# Mutating a nanobody against a PucR helix-turn-helix protein

The target is a PucR C-terminal helix-turn-helix domain-containing protein from Eubacteriales.

Target sequence: MDKNLLHTGISFIENDLNISKTSSYLFLHRNTLIYRLEKIKEILGLDIKTFKDAFIFYISIKSYFISKP

Starting nanobody, numbered sequentially along the chain: QVQLQESGGGSVQAGGSLKLSCAASGRTIIIKTIGWFRQAPGQDREFVATIYDNGFTNYADSVKGRFTISRDNAKNTGYLQMNSLKPEDTAVYYCAALVRYDDGGSDDSEYWGQGTQVTVSS

A model of the two together, with the target as the first chain:
């Protein structure tokens, strides 16, 4: 998965699953952010606008970075 | 309350280098995101680069490999190192920042600098 897409997902979660806050943080239009969240759903099957899927996504990404040499 | 001041612009020959600075001044702040944008005459403003508070960076395809964005949080300053400059890089370069006040305030605020001219001659 594209590292920009991973960064978008992490940023969304760290900005409280808030579209407006995240789009401001990333300097993106809201529609671009929404498109990226749909790409995450398409690739991973996770809708990170929901807490359960956001939790799975976040833990998976943090575990990956912790395990890197 | 926060002001962004760009510096480092000027005229240079093609193939040359310039380093832009964006200094944030004002009350105590935490800078979350720093971005650089540019606007050539008769064109829409275009994205150049961003750097985030976690160190992640993003670049427009037209500048990848030639430009480097960085930041110094202790100085509340962002930088754009521009190498291998081309005439098509000629534009007014603007810095933008998303900041949070360290006073218990609620929301992040977006600020823009006044712009600095970069002119690249062939």
């Amino acid at each position: 998965m594209d590292k920009n897409l991973l960064h978008t997902g992490i940023s969304f979660i760290e900005n409280d699953l808030n579209i407006s806050k995240t789009s401001s943080y990333l300097f993106l239009h809201r529609n671009t952010l929404i498109y990226r969240l749909e790409k995450i759903k398409e690739i991973l099957g996770l809708d990170i606008k929901t807490f359960k899927d956001a939790f799975i996504f976040y833990i998976s990404i943090k575990s990956y970075f912790i395990s890197k040499p | 309350q926060v002001q962004l001041q760009e510096s480092g612009g000027g005229s240079v020959q093609a193939g040359g280098s310039l380093k832009l600075s964006c200094a944030a001044s004002g009350r105590t702040i935490i800078i979350k995101t720093i971005g650089w944008f540019r606007q050539a005459p008769g064109q829409d403003r275009e994205f150049v680069a961003t750097i985030y508070d976690n160190g992640f960076t993003n670049y427009a395809d037209s500048v990848k490999g030639r430009f480097t964005i960085s930041r110094d949080n202790a100085k509340n300053t962002g930088y754009l190192q521009m190498n291998s400059l081309k005439p098509e890089d000629t534009a007014v370069y603007y810095c933008a920042a998303l900041v949070r006040y360290d006073d218990g305030g609620s929301d992040d605020s977006e600020y823009w600098g006044q712009g600095t001219q970069v002119t690249v001659s062939s």

Every structure and change in binding described here is a prediction, not a measurement.

## D108L

All told, the D108L mutant is predicted to bind more weakly than the starting nanobody, our first parent sequence. D108, in the binder's CDR3 loop, only grazes the target's K21, yet with leucine there the complex cannot be modelled with confidence. Losing a negative charge near that lysine may be the cause. D108 stays.

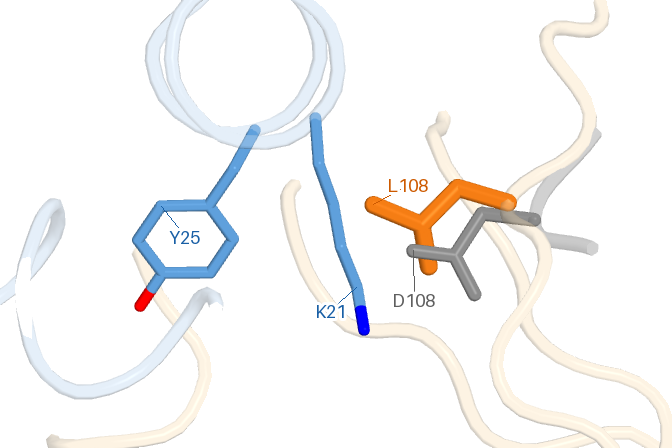
D108L laid onto the parent's pose, with the old side chain in gray, the new one in orange, and target residues K21 and Y25 in blue. In every panel, a dashed line is a polar contact in that particular model; the text goes by what most predictions agree on, which may be fewer bonds.

## F56N

On evaluation, F56N has weaker predicted binding than the parent sequence. In CDR2, F56 rests against the target's K3, N4 and H7. Asparagine is smaller and polar, so it probably cannot cover this stretch of helix as the ring does. No reliable binding mode emerges, and the mutation is dropped.

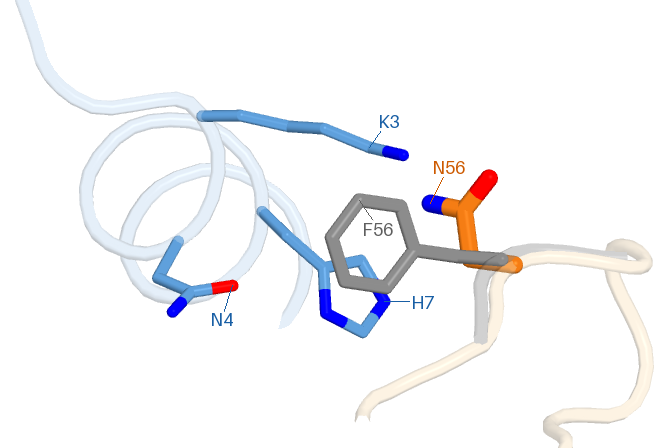
F56N with target residues K3, N4 and H7.

## N58S

N58S goes down as roughly neutral for predicted affinity. This CDR2 position just brushes the target's N4 as either asparagine or serine. The binder's F56 loses its packing against N4, apparently at little cost, and the parent sequence is kept.

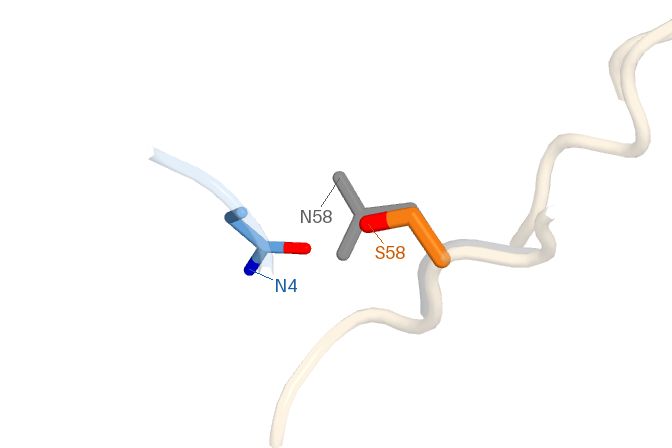
N58S with target residue N4.

## N58P

When it comes to binding the target, N58P is expected to do worse than the parent sequence, and it is discarded. The light touch on the target's N4 gives way to an uncertain pose. Since serine is tolerated here, the likely problem is proline itself, which restricts the backbone and removes its amide hydrogen.

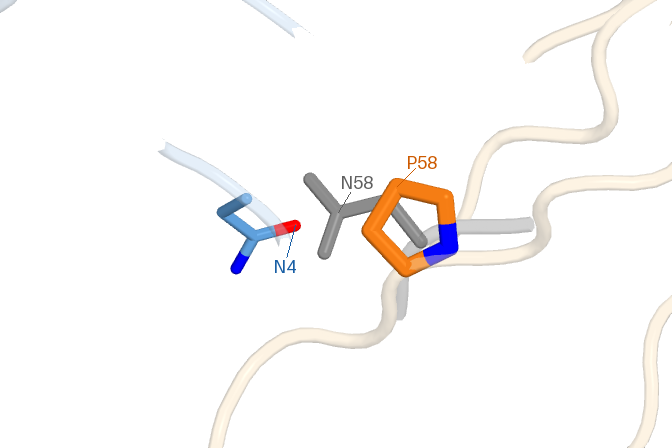
N58P with target residue N4.

## T33N, D53W and L98N

The computed verdict on T33N, D53W and L98N together is worsened binding. In the parent, T33 in CDR1 hydrogen-bonds to the backbone of the target's Y25 and leans on its F27. D53 in CDR2 hydrogen-bonds to and packs against the same tyrosine, while L98 in CDR3 lies against the target's S24 and Y25.

The mutant has no dependable pose and is set aside. With so much changed around one tyrosine, no single mutation can take the blame.

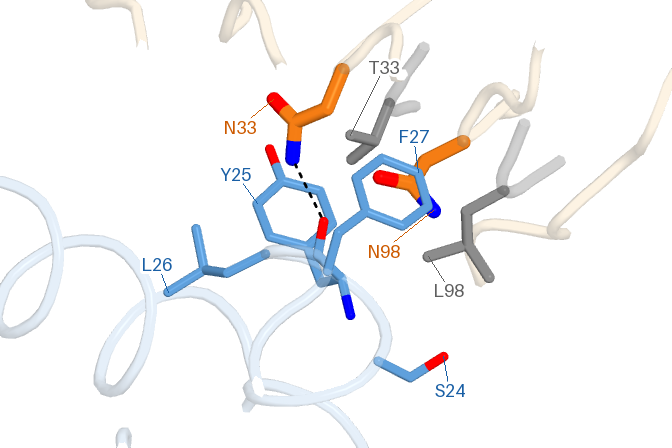
T33N and L98N with target residues S24, Y25, L26 and F27.

## D53L

The predicted effect of D53L is reduced target engagement relative to the parent sequence. Leucine branches like aspartate but cannot make its hydrogen bond to the target's Y25, which may be why the nanobody finds no clear placement. D53 stays.

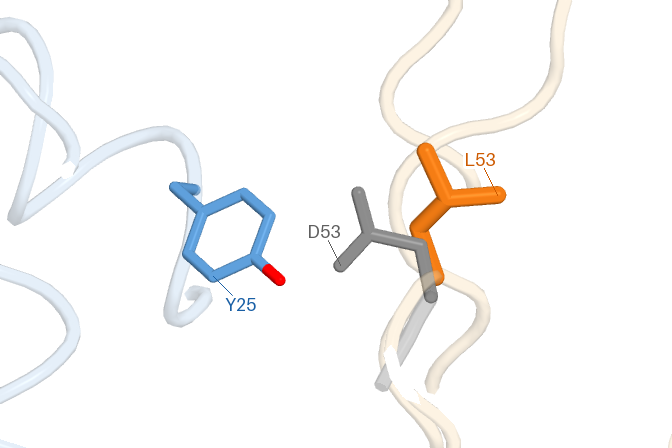
D53L with target residue Y25.

## T33V, Y52S and L98T

Taken together, T33V, Y52S and L98T are predicted to weaken binding. The binder's Y52, in CDR2, normally nestles against the target's H7, Y25 and L26 and hydrogen-bonds to the L26 backbone. Serine removes that broad ring, valine removes the hydroxyl at binder position 33, and threonine shortens the side chain facing the target's S24 and Y25. Any of these could account for the poorly defined complex, and none is kept.

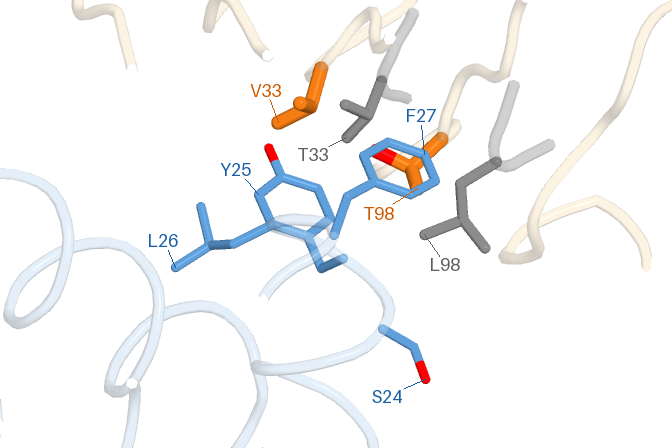
L98T and T33V with target residues S24, Y25, L26 and F27.

## Y52I, F56D and D108E

Evaluated against the parent sequence, the Y52I, F56D and D108E mutant is expected to bind more weakly. It keeps a negative charge near the target's K21 but gives up both CDR2 rings that meet the target's H7. That is a plausible reason for its unreliable pose, although the three effects cannot be separated. The parent stands.

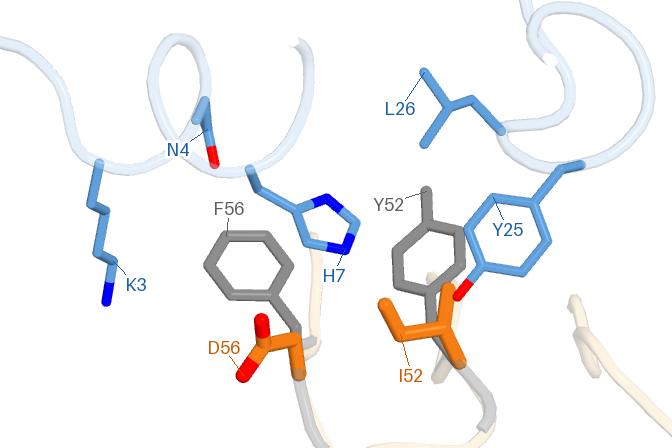
Y52I and F56D laid onto the parent's pose, with target residues K3, N4, H7, Y25 and L26.

## F56Q

F56Q is classed as affinity-reducing in the prediction. Glutamine reaches further than asparagine, but it too yields no convincing pose in place of the ring's contacts with the target's K3, N4 and H7. This patch seems to prefer a flat, nonpolar partner to an amide, so F56 remains.

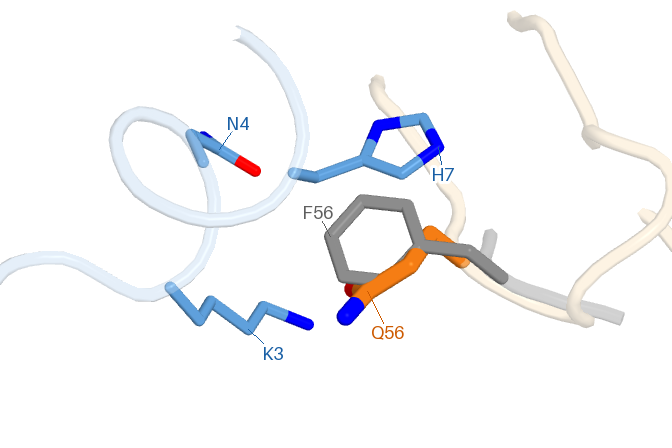
F56Q with target residues K3, N4 and H7.

## D53W

Assessed for binding, D53W alone is predicted to fall short of the parent sequence. A bulky indole replaces the small carboxylate that hydrogen-bonds to the target's Y25, and the binding mode becomes uncertain. The lost bond, crowding or both could be responsible. The mutation is dropped.

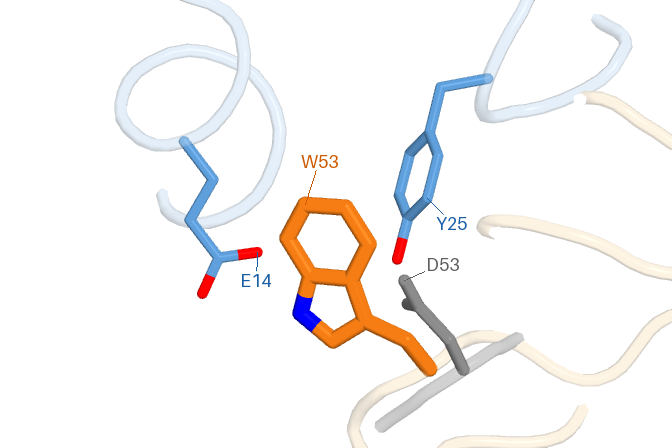
D53W with target residues E14 and Y25.

## N54F

For N54F, the modelled verdict is worse binding. N54 in CDR2 only skims the target's H7 and Y25, and the phenylalanine mutant cannot be placed reliably. Such faint contacts do not explain the result, though the loop may have trouble accommodating a large ring. The parent sequence is unchanged.

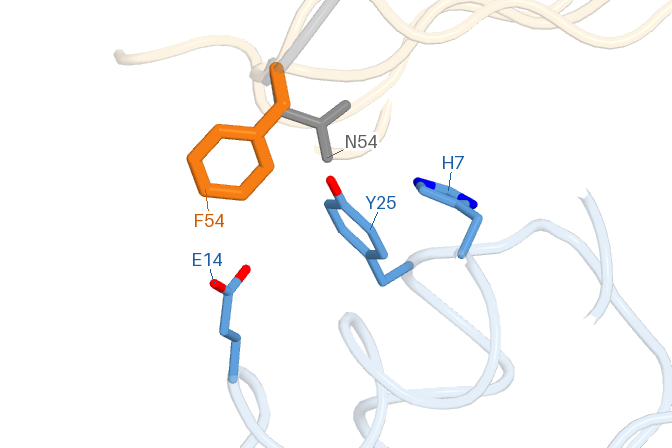
N54F laid onto the parent's pose, with target residues H7, E14 and Y25.

## D53E

The effect of D53E on predicted target engagement is a reduction. Glutamate preserves the charge and adds just one methylene, yet it produces no trustworthy pose. Charge alone appears insufficient: the hydrogen bond to the target's Y25 probably depends on aspartate's reach. D53 is retained.

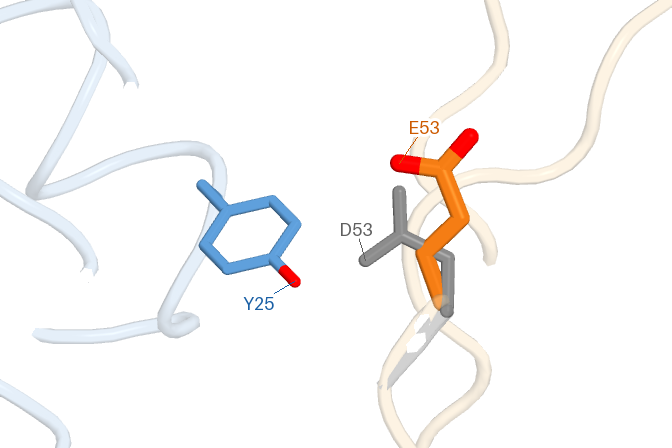
D53E with target residue Y25.

## N54S, A97V and L98N

All told, the N54S, A97V and L98N mutant is predicted to bind far more strongly, and it becomes the parent sequence. Where L98 simply lay against the target's S24 and Y25, N98 hydrogen-bonds to S24 and packs against Y25 and F27. The binder's S54 still grazes the target's H7 but no longer Y25, and V97 in CDR3 touches the target's F27 as lightly as alanine did.

Elsewhere, new hydrogen bonds join binder K32 to target N15 and binder E110 to target S24. The binder's D53 stops packing against Y25 but keeps its hydrogen bond.

A better polar match around the target's S24 is a reasonable explanation, but no mutant isolates L98N. It also appeared alongside T33N and D53W, where predicted binding fell, so the credit belongs to the trio.

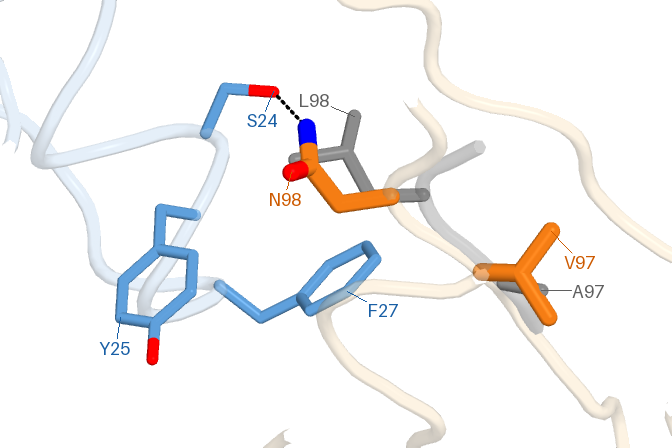
L98N and A97V with target residues S24, Y25 and F27.

## N58E

On evaluation, N58E is expected to bind about as strongly as the new parent sequence. Glutamate turns a glancing contact with the target's N4 into packing and forms a salt bridge with the target's R36. Meanwhile, binder Y52 loses its hydrogen bond to the target's L26 backbone, and binder N98 its packing against the target's F27. The gains and losses may cancel, and the mutation is not adopted.

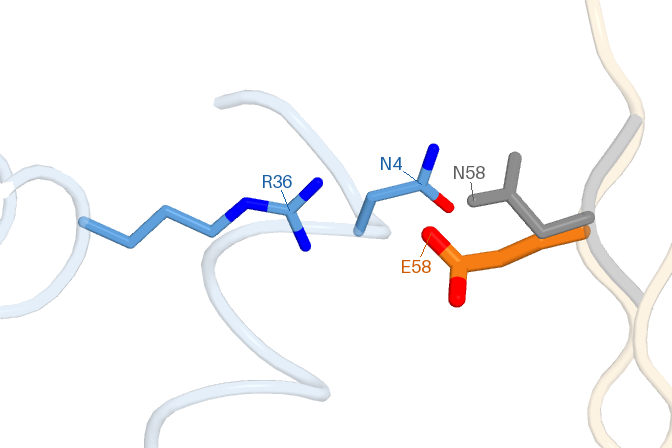
N58E with target residues N4 and R36.

## A96D

A96D registers as strongly affinity-reducing in the prediction. At the base of CDR3, A96 sets its methyl group against the target's F27. Aspartate would press a charge against that nonpolar ring, probably at a steep cost in lost hydration. No credible pose results, and A96 stays.

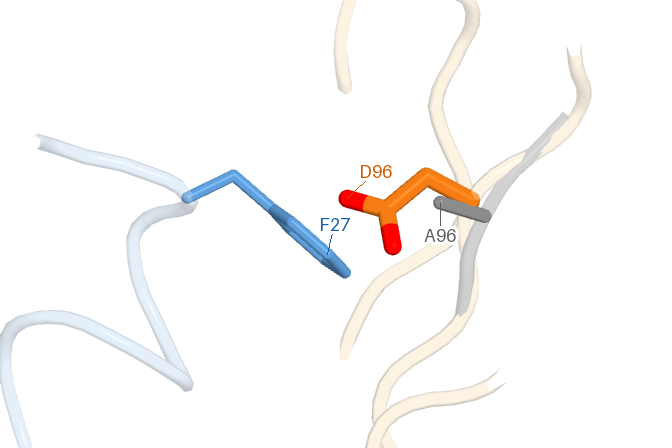
A96D laid onto the parent's pose, with target residue F27.

## Y52N, A96V and N98V

As for binding, the Y52N, A96V and N98V mutant is predicted to be far weaker than the parent sequence. It removes the ring that meets the target's H7, Y25 and L26, adds bulk beside its F27, and loses the amide at the position that hydrogen-bonds to its S24. The complex is left unresolved, with each mutation's share unknown. All three are discarded.

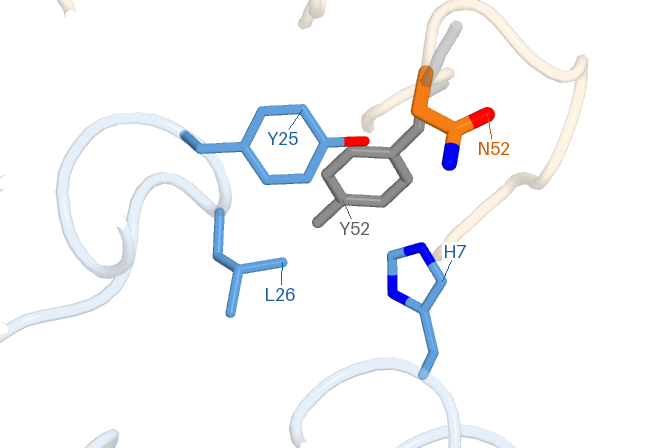
Y52N laid onto the parent's pose, with target residues H7, Y25 and L26.

## T33S

The computed verdict on T33S is improved binding, and it joins the parent sequence. Serine preserves threonine's hydrogen bond to the target's Y25 backbone and its contact with F27, and now packs against Y25 too.

Nearby, binder T50 comes to rest on the target's F27, while binder N98 trades packing against F27 for packing against S24. Removing a methyl group may let the surfaces settle together, enough to outweigh a new close approach between the positive charges of binder K32 and target K21.

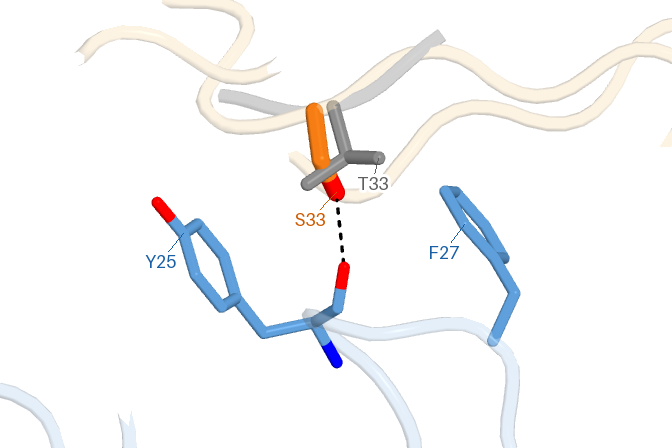
T33S with target residues Y25 and F27.

## N58Q

The predicted effect of N58Q is improved target engagement, and the mutation is carried forward. In the current parent sequence, N58 already hydrogen-bonds to the target's N4. Glutamine keeps that bond and also packs against N4, suggesting that its extra methylene adds useful contact while the amide still reaches its partner.

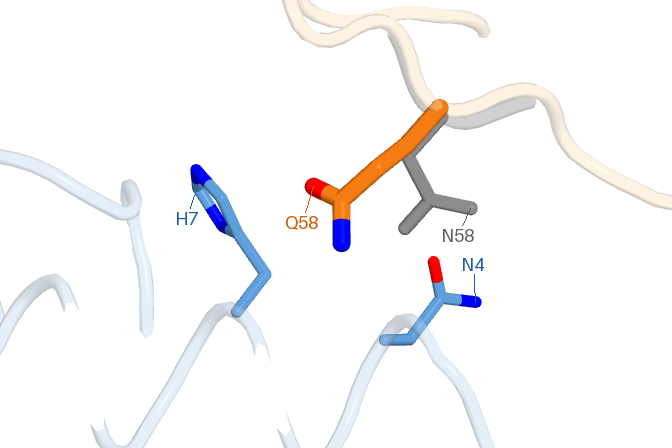
N58Q with target residues N4 and H7.

## The final design

The best design carries T33S, N54S, N58Q, A97V and L98N. It is predicted to bind far more strongly than the starting nanobody, and its interface is modelled with confidence.

Final sequence: QVQLQESGGGSVQAGGSLKLSCAASGRTIIIKSIGWFRQAPGQDREFVATIYDSGFTQYADSVKGRFTISRDNAKNTGYLQMNSLKPEDTAVYYCAVNVRYDDGGSDDSEYWGQGTQVTVSS

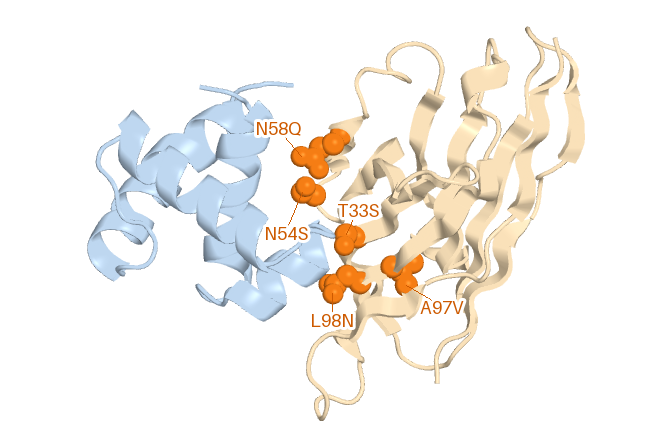
The final complex, with the target in pale blue, the binder in pale orange, and side chains that differ from the start as orange spheres.

## What this target wants from a binder

The predictions favor a binder that gathers around the target's Y25 and F27. In the final model, F27 is surrounded by binder residues S33, F37, T50, A96, N98 and E110, with a small, nonpolar side chain favored at 96. Y25 takes hydrogen bonds from binder positions 33 and 53. Serine does better than threonine at 33, and aspartate beats leucine, tryptophan and even glutamate at 53.

Next to this core, the models favor aromatic rings in CDR2: Y52 against the target's H7, Y25 and L26, and F56 against its K3, H7 and F65. The evidence is firmer for F56, since Y52 is only ever changed in combination.

Polar side chains complete the predicted fit. Binder Q58 pairs with target N4, binder K32 with target N15, and binder N98 and E110 with target S24, while binder D108 lies against target K21. N98 is supported as a package with S54 and V97.

The predictions argue against a carboxylate at binder position 96, an amide at 56, a bulky ring at 53 or 54, proline at 58 and leucine at 108. They also favor judging the interface as a whole, since a new salt bridge can arrive alongside lost contacts and leave expected binding where it was.